# Side-chain swaps in a nanobody against a carrier domain-containing protein

The target is a carrier domain-containing protein from Actinomycetes.

Target sequence: MTAGSGLPEQSEIELWLLGRLAFYLQCSEDDIDPGAPLAEMGMDSVYAVTLAGDIEDAYSLEVDPTLAWDYPTARAIAGFLHGNLTAAAVEDVR

Starting nanobody: DVQLVESGGGLVHPGGSLRLSCAASGRTKGILSMGWFRQAPGKDREFVAAILWINDITYYADSVQGRFTISRDNDKNSVYLQMNSLKPEDTAVYYCAAIKLSLSEGYGTSERYWGRGTQVTVSS

All structures and changes in binding here are computed, not measured.

## 1. N55I+Y107F

Binder N55, in CDR2, hydrogen-bonds to the backbone of target G6, and Y107, in CDR3, grazes target F80. The N55I+Y107F variant is predicted to bind far worse than the starting design, which remains the reference. No reliable complex emerges. Isoleucine cannot make the side-chain hydrogen bond, which may contribute.

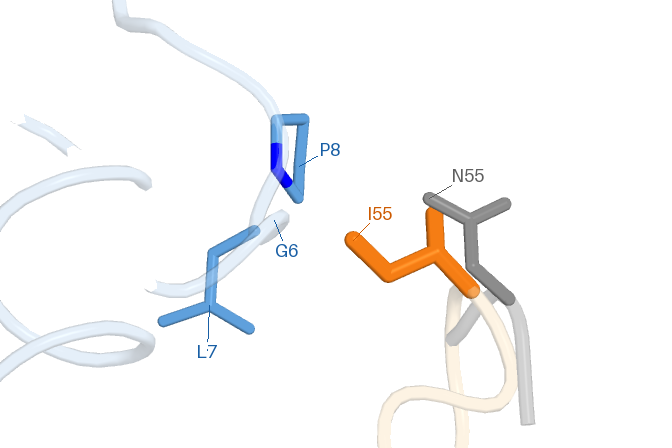
N55I beside target G6, L7 and P8, with the old side chain gray, the new one orange and target residues blue. Dashes in these pictures mark polar contacts in a single prediction; some don't hold up in repeat predictions, and the text doesn't count them.

## 2. S102K+L103T

In CDR3, S102 hydrogen-bonds to target E62. L103 rests against target L61, F80 and N84 and pairs its backbone with E62 and D64. S102K+L103T appears to impair predicted binding severely. The binder's placement becomes uncertain, perhaps because small, polar threonine cannot cover leucine's largely hydrophobic patch.

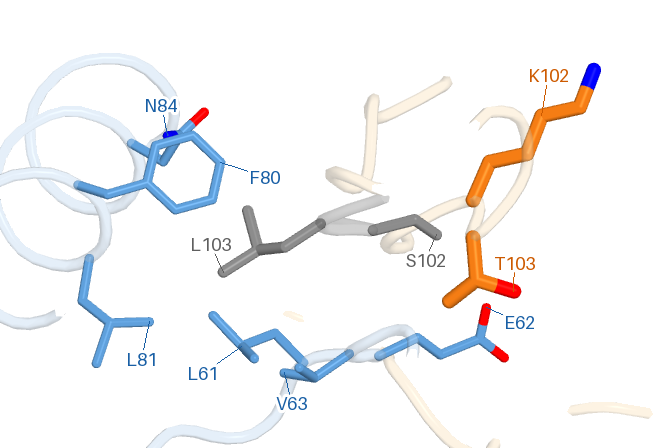
S102K+L103T overlaid on the reference pose, near target L61, E62, F80 and N84.

## 3. L32R+I54L

L32 in CDR1 touches target L85, and I54 in CDR2 touches target L7, P8 and L85. For L32R+I54L, the model expects binding to fall sharply. It finds no convincing arrangement. A charge beside target L85 could be costly, though reshaping binder position 54 may also matter.

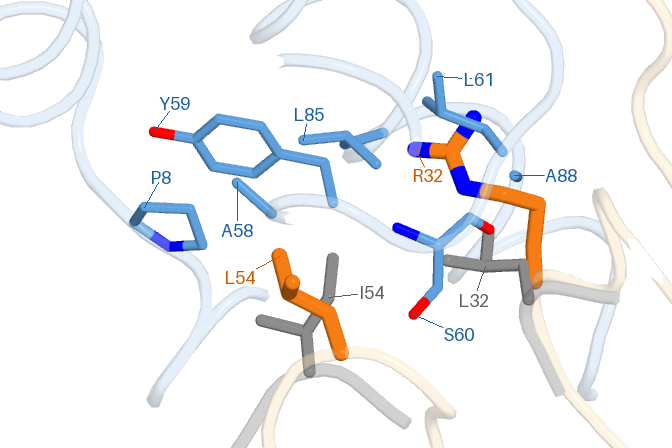
L32R+I54L overlaid on the reference pose, near target P8, Y59 and L85.

## 4. Y59R+S110Y

The binder's Y59, in CDR2, lies against target V93, while S110 in CDR3 brushes target E91. This variant probably binds far worse, according to the prediction. With no dependable complex to inspect, either the lost aromatic contact or the added bulk at 110 could be responsible.

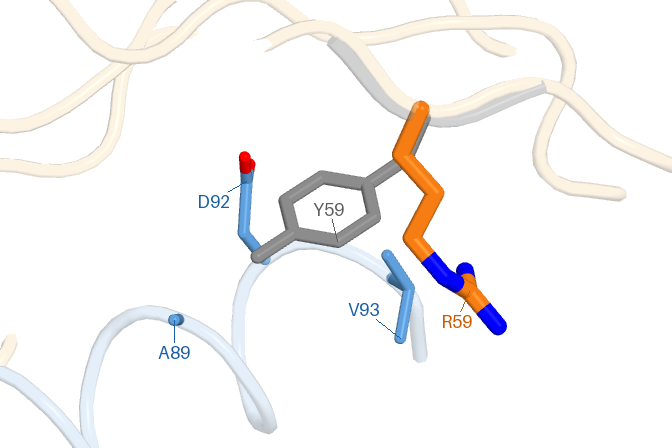
Y59R overlaid on the reference pose, near target A89, D92 and V93.

## 5. L101F+G108T

In CDR3, L101 contacts target L61, N84 and L85 and pairs its backbone with E62. G108 skims target F80 and N84. L101F+G108T appears to weaken computed binding greatly. The docking is unresolved; both swaps add volume and may crowd the loop.

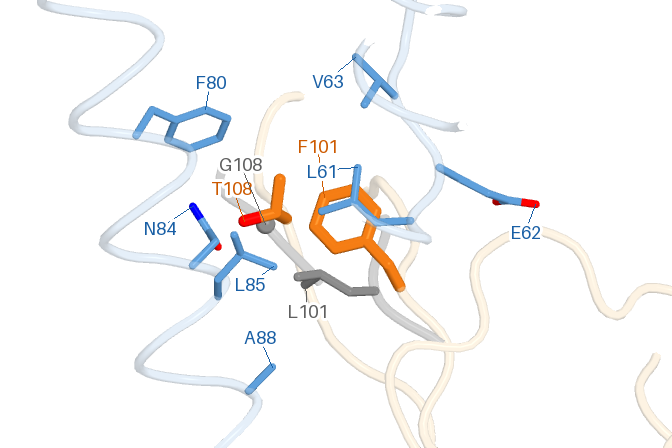
L101F+G108T overlaid on the reference pose, near target L61, F80, N84 and L85.

## 6. L32Y+S110T

Binder L32 leans on target L85, and S110 only just reaches target E91. For L32Y+S110T, the model expects binding to rise substantially, and this variant becomes the reference.

Y32 sits against target L85, A88 and A89 and hydrogen-bonds to the backbone of L85 and A89. Binder T110 and L101 both gain contact with target A88. Tyrosine plausibly suits this helix by combining a nonpolar ring with a hydroxyl, while threonine adds a methyl for packing; their shares cannot be separated. The gain comes despite K29 losing its packing with target E56, L52 its packing with target A89, and K100 its salt bridge to target E62.

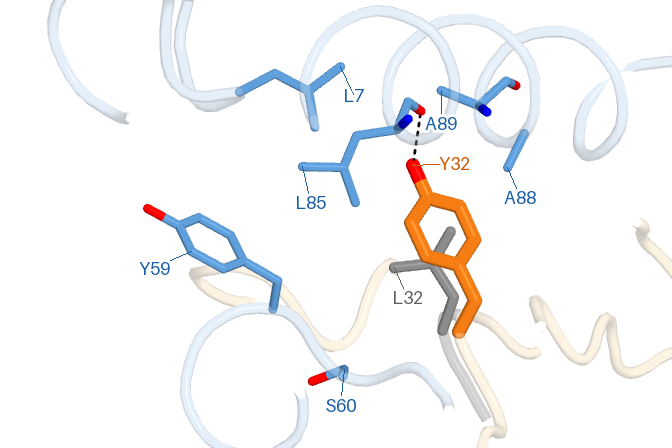
L32Y beside target L85, A88 and A89.

## 7. I31P+G108R

I31 in CDR1 has marginal contact with target S60, as does G108 with target F80 and N84. The variant is predicted to bind much worse than the reference. No trustworthy pose results. Proline may distort CDR1, or CDR3 may need glycine's flexibility at 108.

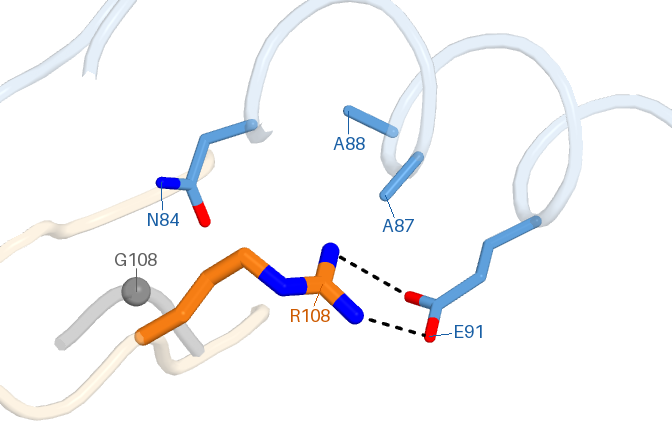
G108R beside target N84, A87, A88 and E91.

## 8. Y32S+G106K

Y32 holds the target helix at L85, A88 and A89. In CDR3, the G106 backbone hydrogen-bonds to target D70 and Y71. Y32S+G106K appears to impair modelled binding heavily.

S32 merely grazes target S60. K106 lies against target D70 but keeps only the backbone bond to Y71. Binder L52 gains target D92, and I54 loses target L7. Losing the tyrosine's packing and hydrogen bonds is a likely cost, though it is not tested alone.

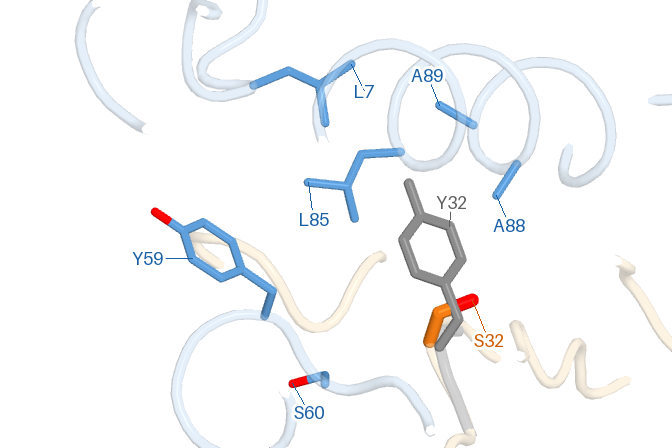
Y32S beside target S60, L85, A88 and A89.

## 9. Y32H+L103I

Y32 bonds to the backbone of target L85 and A89, and L103 nestles among target L61, V63, F80 and N84. For Y32H+L103I, the model expects binding to fall steeply. It cannot place the binder with confidence. Histidine may be too short for tyrosine's bonds, and isoleucine, branching nearer the backbone, may fit leucine's site poorly.

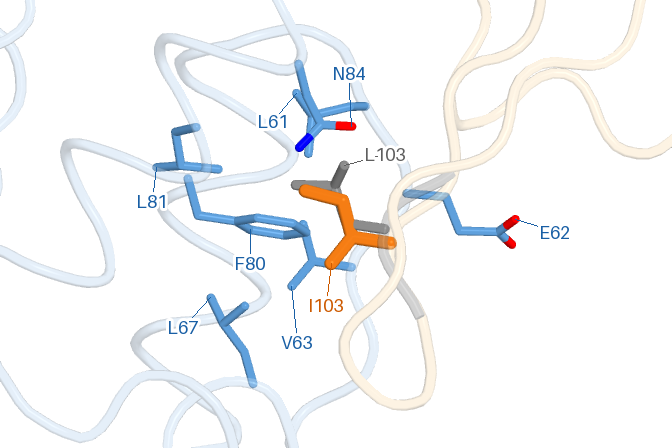
L103I beside target L61, V63, F80 and N84.

## 10. I99R+L103T

I99 in CDR3 lies along target E91 and D92, while L103 covers the patch around target V63 and F80. Predicted binding for this variant is far worse. No settled complex forms, although arginine might seem suited to acidic neighbours. L103T is shared with variant 2, which casts suspicion on it without clearing I99R.

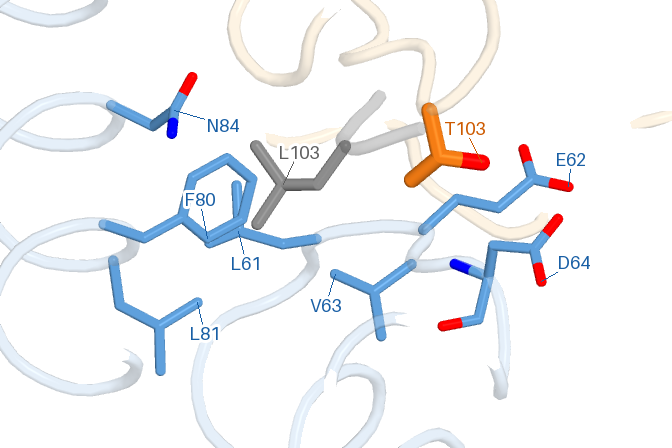
L103T beside target L61, V63, F80 and N84.

## 11. I57G+G108A

I57 in CDR2 covers target G6 and L7, and G108 lightly touches target F80 and N84. I57G+G108A appears to reduce predicted binding drastically. The pose is uncertain. Glycine at 57 removes a hydrophobic side chain and may loosen CDR2, while the cost of A108 is unknown.

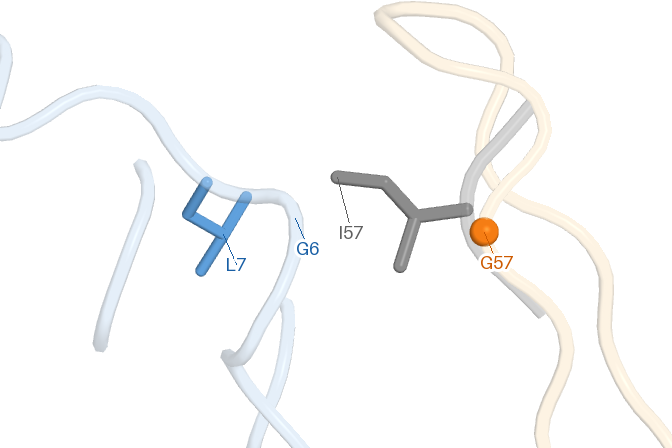
I57G beside target G6 and L7.

## 12. S102Y+Y107V

S102 hydrogen-bonds to target E62, and Y107 sits at the edge of target F80. For S102Y+Y107V, the model expects binding to rise, and both swaps join the reference.

Y102 now lies against target E62, while binder K29 loses its packing there. V107 still only brushes target F80. A broad ring along the glutamate may be worth more than serine's hydrogen bond, though trimming position 107 could also help.

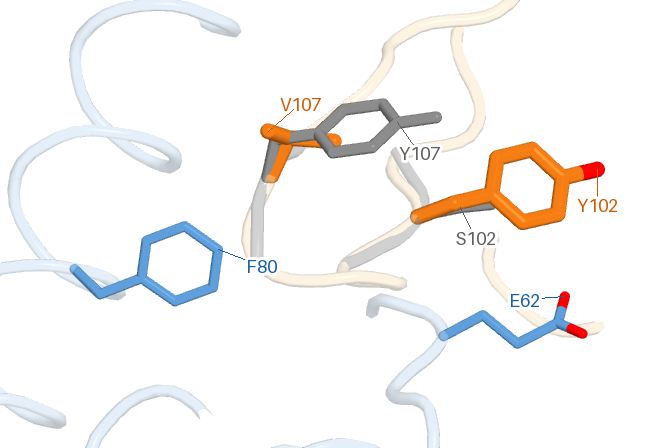
S102Y+Y107V beside target E62 and F80.

## 13. L52F+T110S

In the reference, L52 in CDR2 contacts target L7, and T110 contacts target A88. The L52F+T110S variant is expected to bind far worse.

F52 meets target A89, D92 and V93, and S110 has no lasting contact. Y32 loses its packing and hydrogen bond with target A89, and framework F37 loses target R94. The larger ring may nudge the helix away from Y32, on top of any cost from removing threonine's methyl.

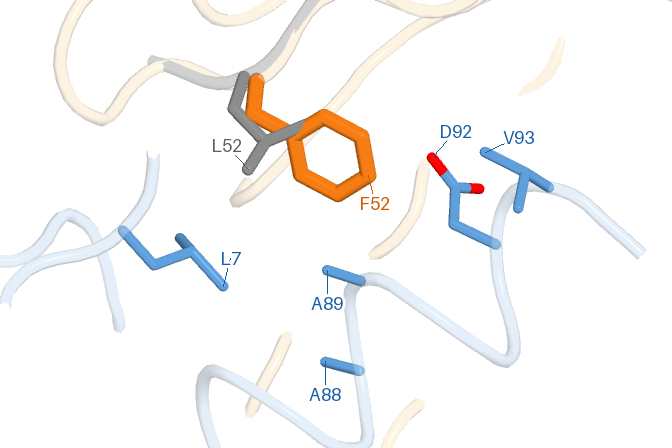
L52F beside target L7, A89, D92 and V93.

## 14. G30V+G108Y

G30 in CDR1 skirts target S60, L61 and E62, and G108 skirts target F80 and N84. G30V+G108Y appears to impair computed binding strongly.

Both new side chains find partners: V30 meets target E56, S60 and L61, and Y108 meets target N84 and A88. However, K29 loses its salt bridge to target E56, and Y32 loses its hold on target A89. The added packing seems to displace more valuable interactions.

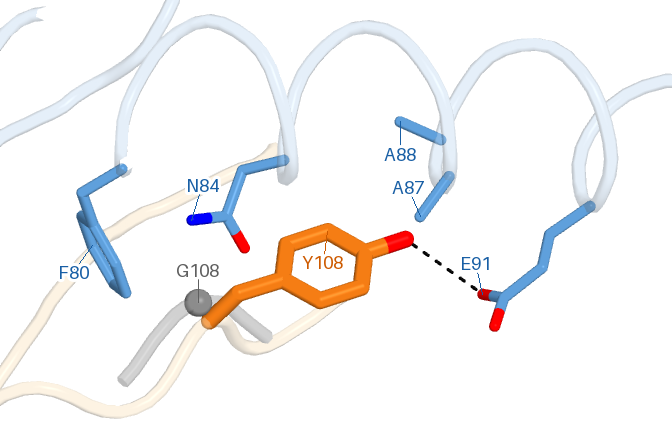
G108Y beside target F80, N84 and A88.

## 15. G30Q+Y32D

G30 makes only glancing contact with target S60 to E62, whereas Y32 engages target L85, A88 and A89. For G30Q+Y32D, the model expects a large fall in binding. No credible pose is found. Aspartate lacks the ring and cannot donate a hydrogen bond to backbone carbonyls, which may explain the loss.

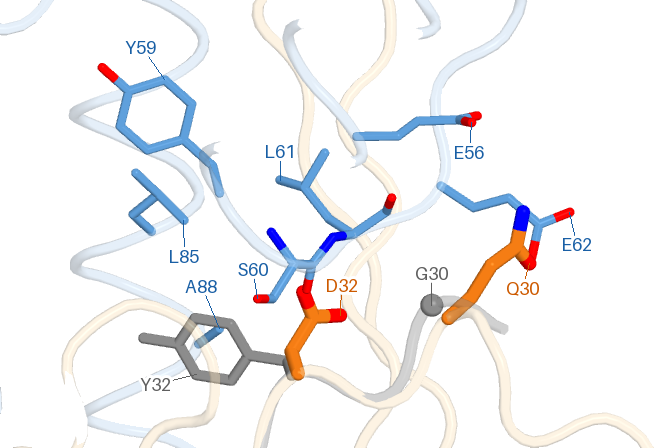
G30Q+Y32D overlaid on the reference pose, near target E56, S60, L85 and A88.

## 16. G30R+E105G

G30 has little contact with target S60 to E62, and E105 in CDR3 hardly reaches target D64 and D70. The G30R+E105G variant is predicted to bind better and becomes the reference.

R30 forms salt bridges with target E56 and D57 and also lies against L61 and E62. The I31 backbone gains a hydrogen bond to target S60, and K100 regains its salt bridge to target E62. Meanwhile K29 loses its bridge to target E56, and I54 loses target L85. Both swaps plausibly suit this acidic surface, one adding positive charge and the other removing negative charge.

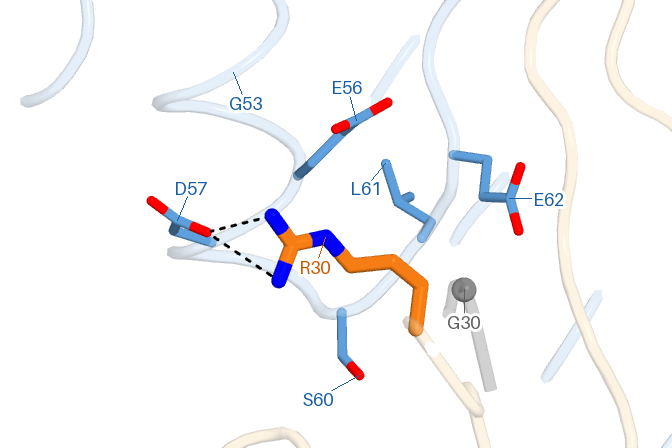
G30R beside target E56, D57, L61 and E62.

## 17. I57G+G108Y

I57 rests on target G6 and L7, and G108 grazes target F80 and N84. I57G+G108Y appears to impair predicted binding severely. No clear binding mode remains. Each swap also occurs in an earlier losing pair, so lost packing at 57 and added bulk at 108 are both plausible causes.

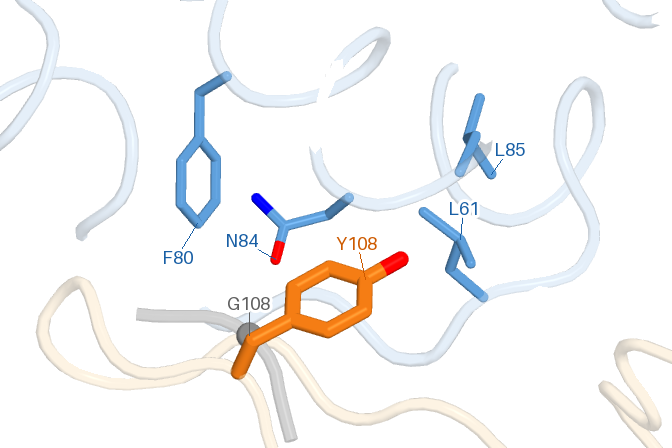
G108Y beside target L61, F80, N84 and L85.

## What this target wants from a binder

The best design is variant 16, which carries G30R+L32Y+S102Y+E105G+Y107V+S110T. It is predicted to bind far better than the start, with a confidently modelled interface.

Final nanobody: DVQLVESGGGLVHPGGSLRLSCAASGRTKRIYSMGWFRQAPGKDREFVAAILWINDITYYADSVQGRFTISRDNDKNSVYLQMNSLKPEDTAVYYCAAIKLYLSGGVGTTERYWGRGTQVTVSS

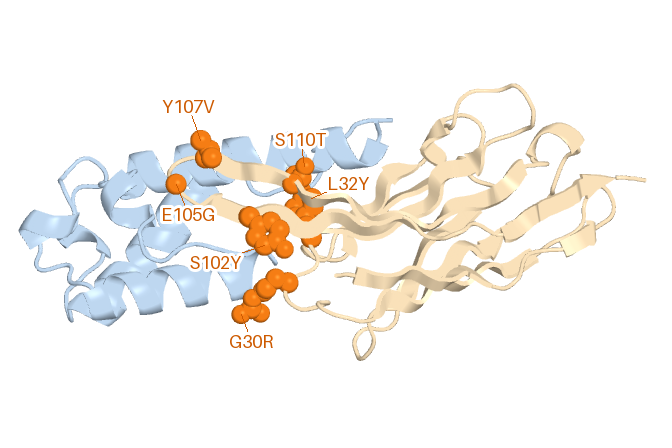
The final complex, with the target pale blue, the binder pale orange and side chains that differ from the start as orange spheres.

The predictions favor leucines at binder 101 and 103, which together cover target L61, V63, F80, N84 and L85 while their backbones pair with E62 and D64. Along the target helix from L85 to A89, they favor tyrosine at binder 32, for both packing and hydrogen bonding, with a compact threonine at 110. In CDR2, they favor keeping aliphatic L52, I54 and I57 against target L7, and the binder's Y59 against the target's N-terminal stretch and A89.

Around this core, the preferred design complements the target's acidic residues: arginine at binder 30 reaches E56 and D57, lysine at 100 and tyrosine at 102 meet E62, and position 105 carries no negative charge.

The predictions argue against shortening or charging position 32, replacing either central leucine, enlarging 52 or stripping the side chain from 57. Every variant that replaces G108 also fares far worse, even where it gains contacts. Because all swaps come in pairs, these preferences for individual positions remain inferences.